# Tuning a minibinder against an AIG2-like protein

The target is a gamma-glutamylcyclotransferase AIG2-like domain-containing protein from Bacillota, possibly just one domain of it. Its site is a patch of strands and adjoining loops, faced by two helices of a 92-residue minibinder.

Target sequence: MMSNIKYLDLYYAAYGSNMNLEEMKKRCPDAKHEGTGTIEGYELLFCGEAGRAYLNVRPNSAKKVNVCLFKISENDLKSLDEYEEYPKLYGRSKCDVFMDDGSIKQAFFYEMDTKYDVMRPTESYYKRCEQGYIDNDIDTLYLKQALEKSTK

Starting binder: NEEPLTEREKEVLKFLLELMEELQKSDNEEVRRIAEVYYSYLKPMYDKGYAYKDELERYVKKFRKFMKSYWKKNPNDYSEYRKRFEEIFKND

Each step compares one binder mutation with the baseline, meaning the best design so far. All structures and outcomes here come from computer predictions of the interface, not from measurements.

## Step 1: p.Tyr41Asp

Would ordering p.Tyr41Asp give me a better binder than I have now?

Result: No, a far worse one is predicted. Binder Tyr41, in helix 2, rests against target Phe98; with aspartate, the complex cannot be modelled reliably. A likely cause is negative charge beside that hydrophobic ring and the target's acidic Glu40.

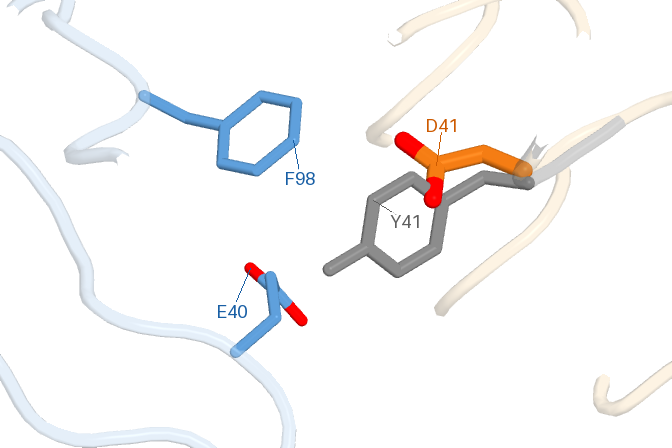
p.Tyr41Asp laid onto the baseline pose, with the old side chain gray, the new one orange, and target Glu40 and Phe98 blue. Throughout, dashed lines are the polar contacts of just the one model drawn; the discussion ignores those that don't recur across predictions.

## Step 2: p.Lys62Gln

What is the call on p.Lys62Gln: keep, cut, or indifferent?

Result: Indifferent; predicted binding is flat. Binder Lys62, in helix 3, leans on target Phe98, whereas glutamine only grazes Met99, Asp100 and Gly102. The lysine's contact seems dispensable, but the baseline stands.

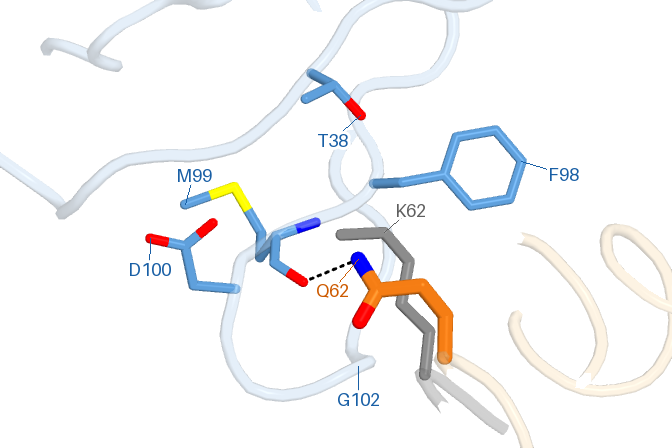
p.Lys62Gln with target Phe98, Met99, Asp100 and Gly102.

## Step 3: p.Tyr38Leu

Is p.Tyr38Leu tolerated without loss of predicted affinity?

Result: No, computed affinity falls sharply. Binder Tyr38, in helix 2, contacts target Phe98 and Ile104 and hydrogen-bonds to the Gly102 backbone. Leucine has neither ring nor hydroxyl, which may be why no convincing complex emerges.

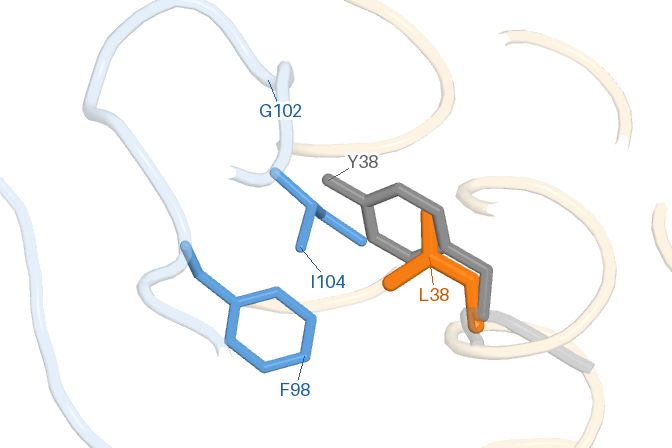
p.Tyr38Leu laid onto the baseline pose, with target Phe98, Gly102 and Ile104.

## Step 4: p.Lys65Asn

Would p.Lys65Asn give me a better binder?

Result: No, a worse one is expected. From helix 3, binder Lys65 hydrogen-bonds to the backbone of target Asp100 and lies against Asp101. With asparagine the docking becomes uncertain, perhaps because it is too short to engage this acidic loop.

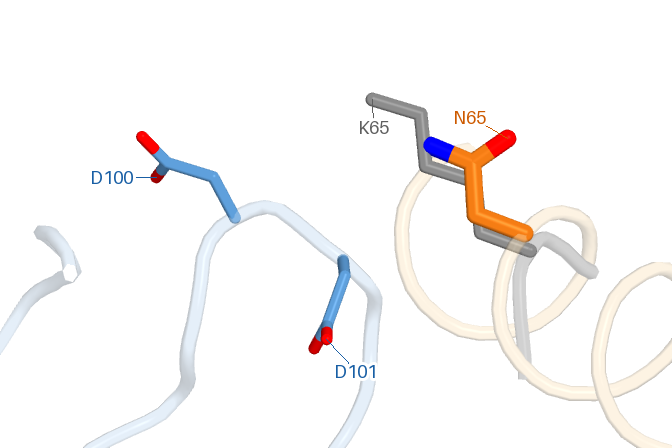
p.Lys65Asn with target Asp100 and Asp101.

## Step 5: p.Arg58Leu

Keep, cut, or indifferent on p.Arg58Leu?

Result: Indifferent; modelled binding holds level. Binder Arg58, in helix 3, forms a salt bridge with target Glu40 but sits near the like-charged Lys64. Leucine removes both attraction and repulsion, which may cancel. Meanwhile, binder Tyr41 gains contact with target Glu40, and binder Lys62 hydrogen-bonds to the target's Phe98 backbone.

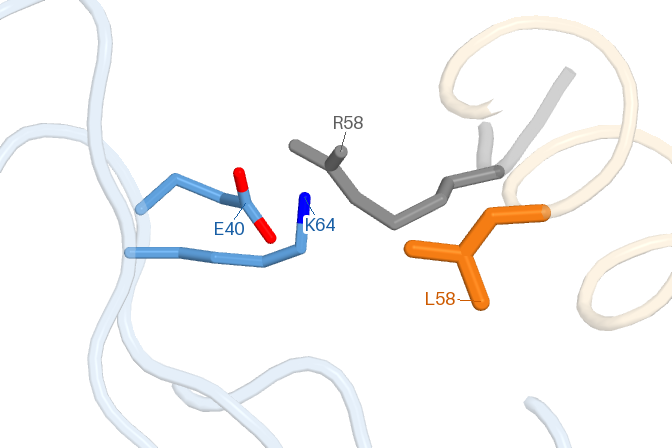
p.Arg58Leu with target Glu40 and Lys64.

## Step 6: p.Ile34Val

Does predicted affinity survive p.Ile34Val?

Result: Yes, and it even improves, so Val34 enters the baseline. Both side chains reach from helix 2 to target Ile104. Binder Tyr38 now also presses on target Gly102, while binder Lys62 trades packing against target Phe98 for a hydrogen bond to its backbone. The smaller valine may let the helices settle more comfortably.

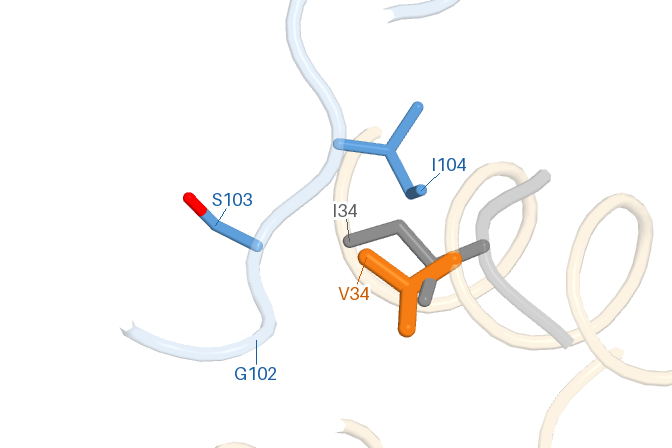
p.Ile34Val with target Gly102, Ser103 and Ile104.

## Step 7: p.Tyr41Glu

Would ordering p.Tyr41Glu improve on my current binder?

Result: No, it is predicted to bind worse. In this baseline, binder Tyr41 touches target Glu40 and Phe98. Glutamate retains only Phe98, and binder Tyr59 loses its hydrogen bond to Glu40, although binder Lys62 gains one to target Thr38. As with aspartate, charge repulsion is plausible.

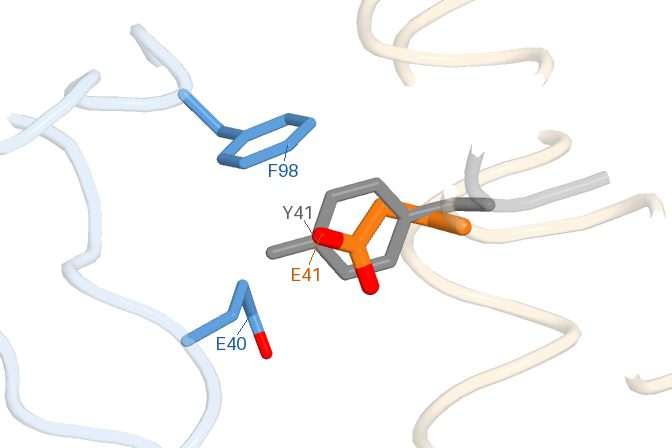
p.Tyr41Glu with target Glu40 and Phe98.

## Step 8: p.Tyr59Arg

What about p.Tyr59Arg: keep, cut, or indifferent?

Result: Cut; predicted binding worsens greatly. Binder Tyr59, in helix 3, lies against target Glu40 and Phe98 and hydrogen-bonds to the former. Arginine could in principle pair with the glutamate, yet yields no dependable model. Its charged tip probably suits the surface around Phe98 poorly.

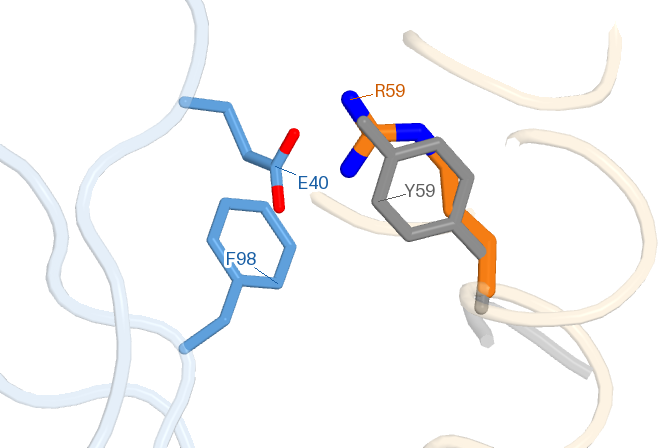
p.Tyr59Arg with target Glu40 and Phe98.

## Step 9: p.Glu55Met

Is p.Glu55Met tolerated without loss of modelled affinity?

Result: Yes, and predicted affinity rises greatly, so Met55 is carried forward. Binder Glu55, in helix 3, merely brushes target Ser61. Methionine settles against target Ala62, as does Tyr52 from a binder loop. Added nonpolar contact may help, as may removing a negative charge from an interface rich in acids.

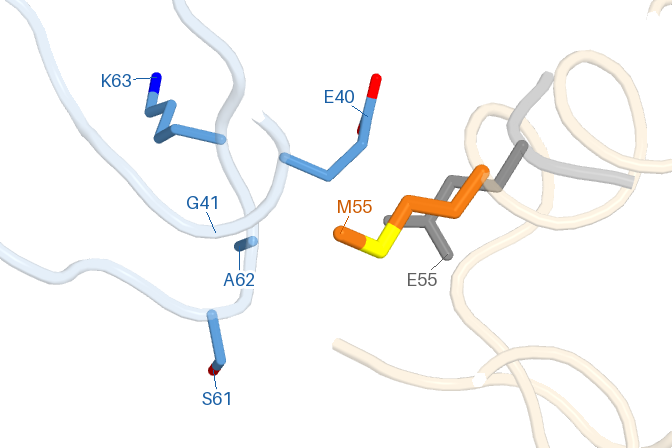
p.Glu55Met with target Glu40, Ser61 and Ala62.

## Step 10: p.Tyr38Val

Would I get a better binder with p.Tyr38Val?

Result: No, a much worse one is predicted. Binder Tyr38 now covers target Phe98, Gly102 and Ile104 and still makes its backbone hydrogen bond. Valine leaves the binder's placement unresolved, presumably because it supplies neither that reach nor that bond.

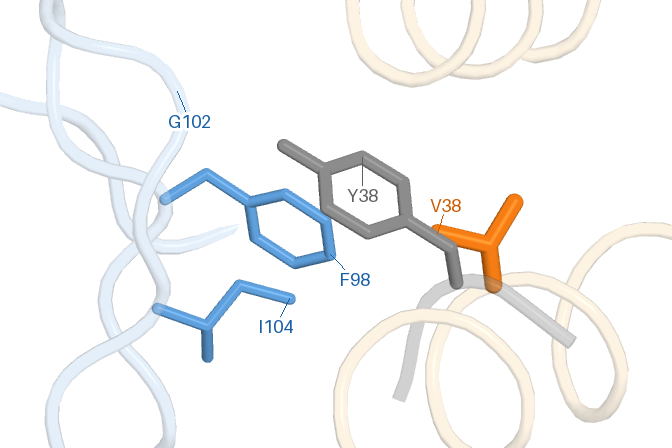
p.Tyr38Val with target Phe98, Gly102 and Ile104.

## Step 11: p.Tyr59Leu

What is the verdict on p.Tyr59Leu: keep, cut, or indifferent?

Result: Keep; computed binding improves, and Leu59 joins the baseline. Leucine gives up the hydrogen bond to target Glu40 but still contacts it and Phe98, suggesting that nonpolar fit is what counts. Binder Tyr52 gains contact with target Ser61 and binder Lys62 with Phe98, while binder Met55 loses its packing against target Ala62.

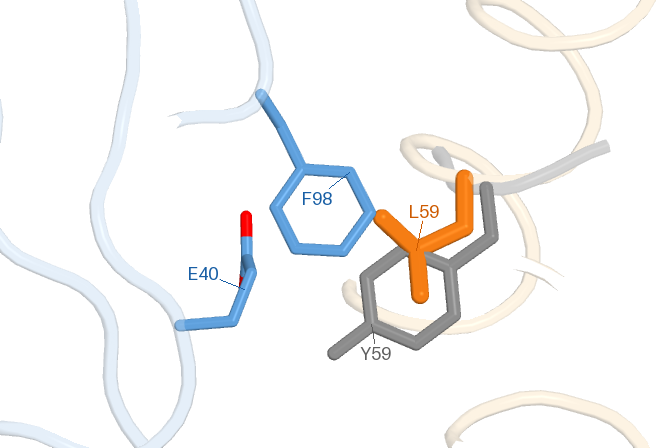
p.Tyr59Leu with target Glu40 and Phe98.

## Step 12: p.Glu30Thr

Can the binder take p.Glu30Thr without losing predicted affinity?

Result: Yes, it is about unchanged, and the baseline stays. Binder Glu30, in helix 2, only skims target Ser103, and threonine finds no consistent partner, so this position looks peripheral. Binder Tyr41 loses contact with target Glu40 at no evident cost.

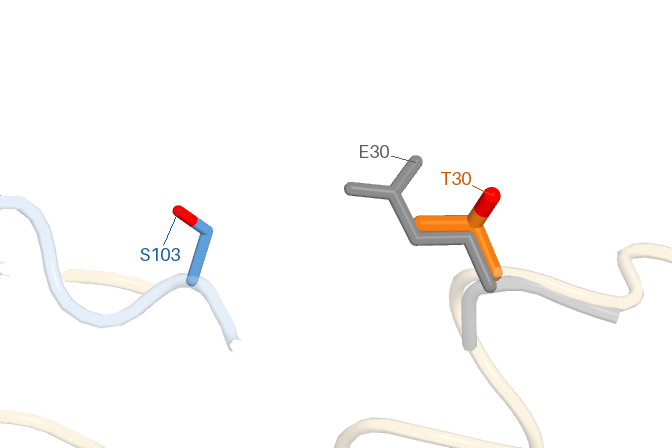
p.Glu30Thr with target Ser103.

## Step 13: p.Tyr52Arg

Would ordering p.Tyr52Arg get me a better binder?

Result: No, the prediction is a worse one. Binder Tyr52 lies across target Ser61 and Ala62. Arginine keeps Ala62 and hydrogen-bonds to its backbone, but leaves Ser61. Elsewhere, binder Val34 picks up target Ser103 and binder Lys62 loses target Met99. A flat ring may cover this loop better than a flexible, charged chain.

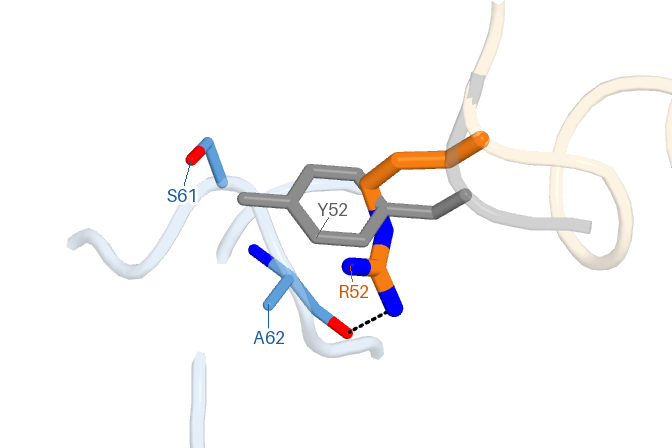
p.Tyr52Arg with target Ser61 and Ala62.

## Step 14: p.Lys65His

Keep, cut, or indifferent on p.Lys65His?

Result: Indifferent; expected binding is flat, so lysine stays. Binder Lys65 rests against target Asp101, and histidine preserves that contact while hydrogen-bonding to the same residue's backbone. Staying in touch with this loop may matter more than carrying a full positive charge.

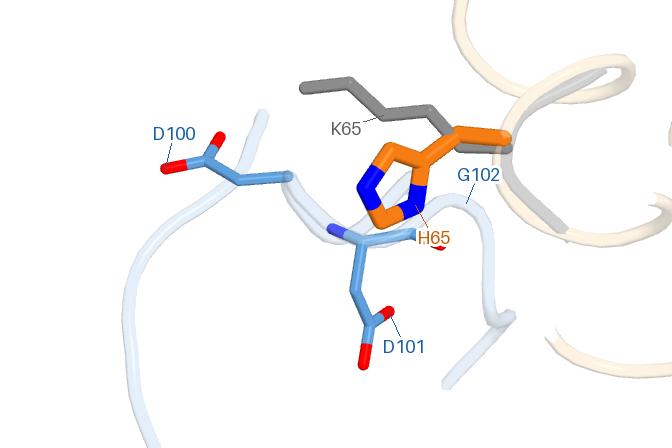
p.Lys65His with target Asp100, Asp101 and Gly102.

## Step 15: p.Tyr38Phe

Is p.Tyr38Phe tolerated without loss of computed affinity?

Result: No, the predicted loss is large. Phenylalanine still meets target Phe98 and Ile104, but loses both packing and hydrogen bonding with Gly102. Binder Lys62 and Lys65 also shed contacts, though binder Met55 gains one with target Glu40. Only the hydroxyl is removed, suggesting that its bond anchors the wider interface.

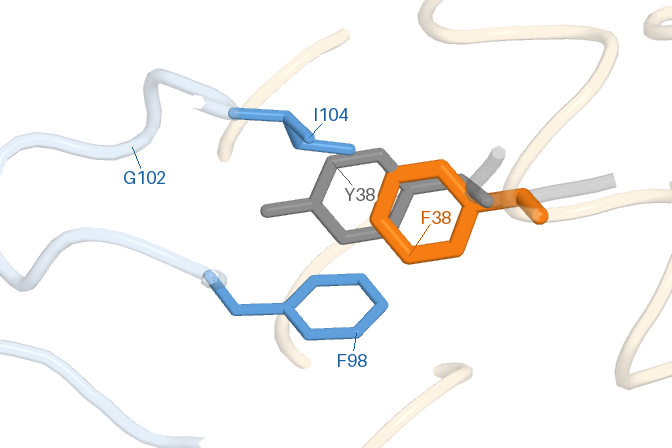
p.Tyr38Phe with target Phe98, Gly102 and Ile104.

## Step 16: p.Tyr41Ala

Would p.Tyr41Ala give me a better binder than the baseline?

Result: No, an equivalent one is predicted, and tyrosine stays. Binder Tyr41 contacts target Glu40 and Phe98, while alanine scarcely reaches Phe98. The ring appears optional in this baseline, which points to charge as the trouble with aspartate and glutamate.

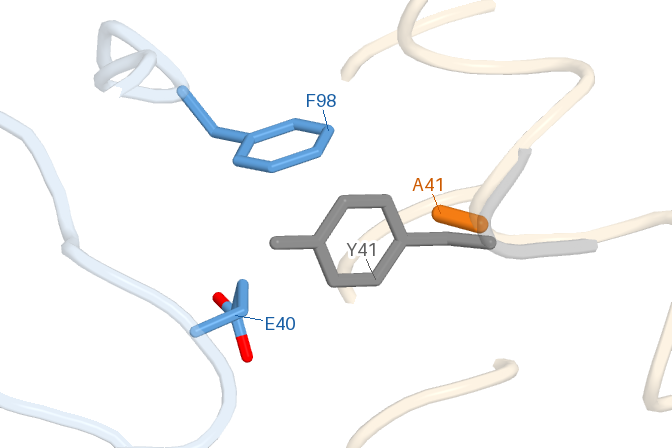
p.Tyr41Ala with target Glu40 and Phe98.

## What this target wants from a binder

The best design combines p.Ile34Val, p.Glu55Met and p.Tyr59Leu. Its interface is confidently modelled, and it is predicted to bind far better than the start.

Final binder: NEEPLTEREKEVLKFLLELMEELQKSDNEEVRRVAEVYYSYLKPMYDKGYAYKDMLERLVKKFRKFMKSYWKKNPNDYSEYRKRFEEIFKND

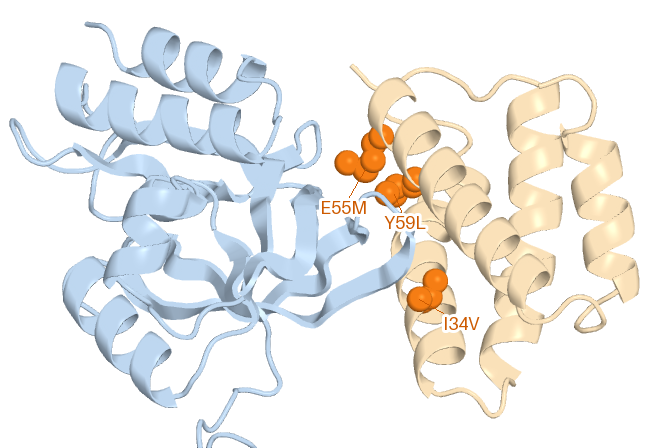
The final complex, with the target pale blue, the binder pale orange and the side chains that differ from the start as orange spheres.

The predictions favor nonpolar cover over target Phe98 and Ile104, supplied by binder Val34, Val37, Tyr38 and Leu59, together with a hydrogen bond to the target's Gly102 backbone. That bond appears to need tyrosine at binder position 38, where every substitute tried fares far worse. Valine is favored over isoleucine at 34, and leucine over tyrosine at 59.

Near target Ser61 and Ala62, the models prefer tyrosine at binder position 52 and methionine at 55. Met55 makes no steady contact in the final complex, so packing alone does not explain its benefit. Binder position 65 accepts lysine or histidine, both of which reach target Asp101, while binder positions 30, 58 and 62 each tolerate the one replacement tried.

On the binder, the predictions argue against acids at 41, arginine at 52 or 59, asparagine at 65, and losing the hydroxyl of Tyr38.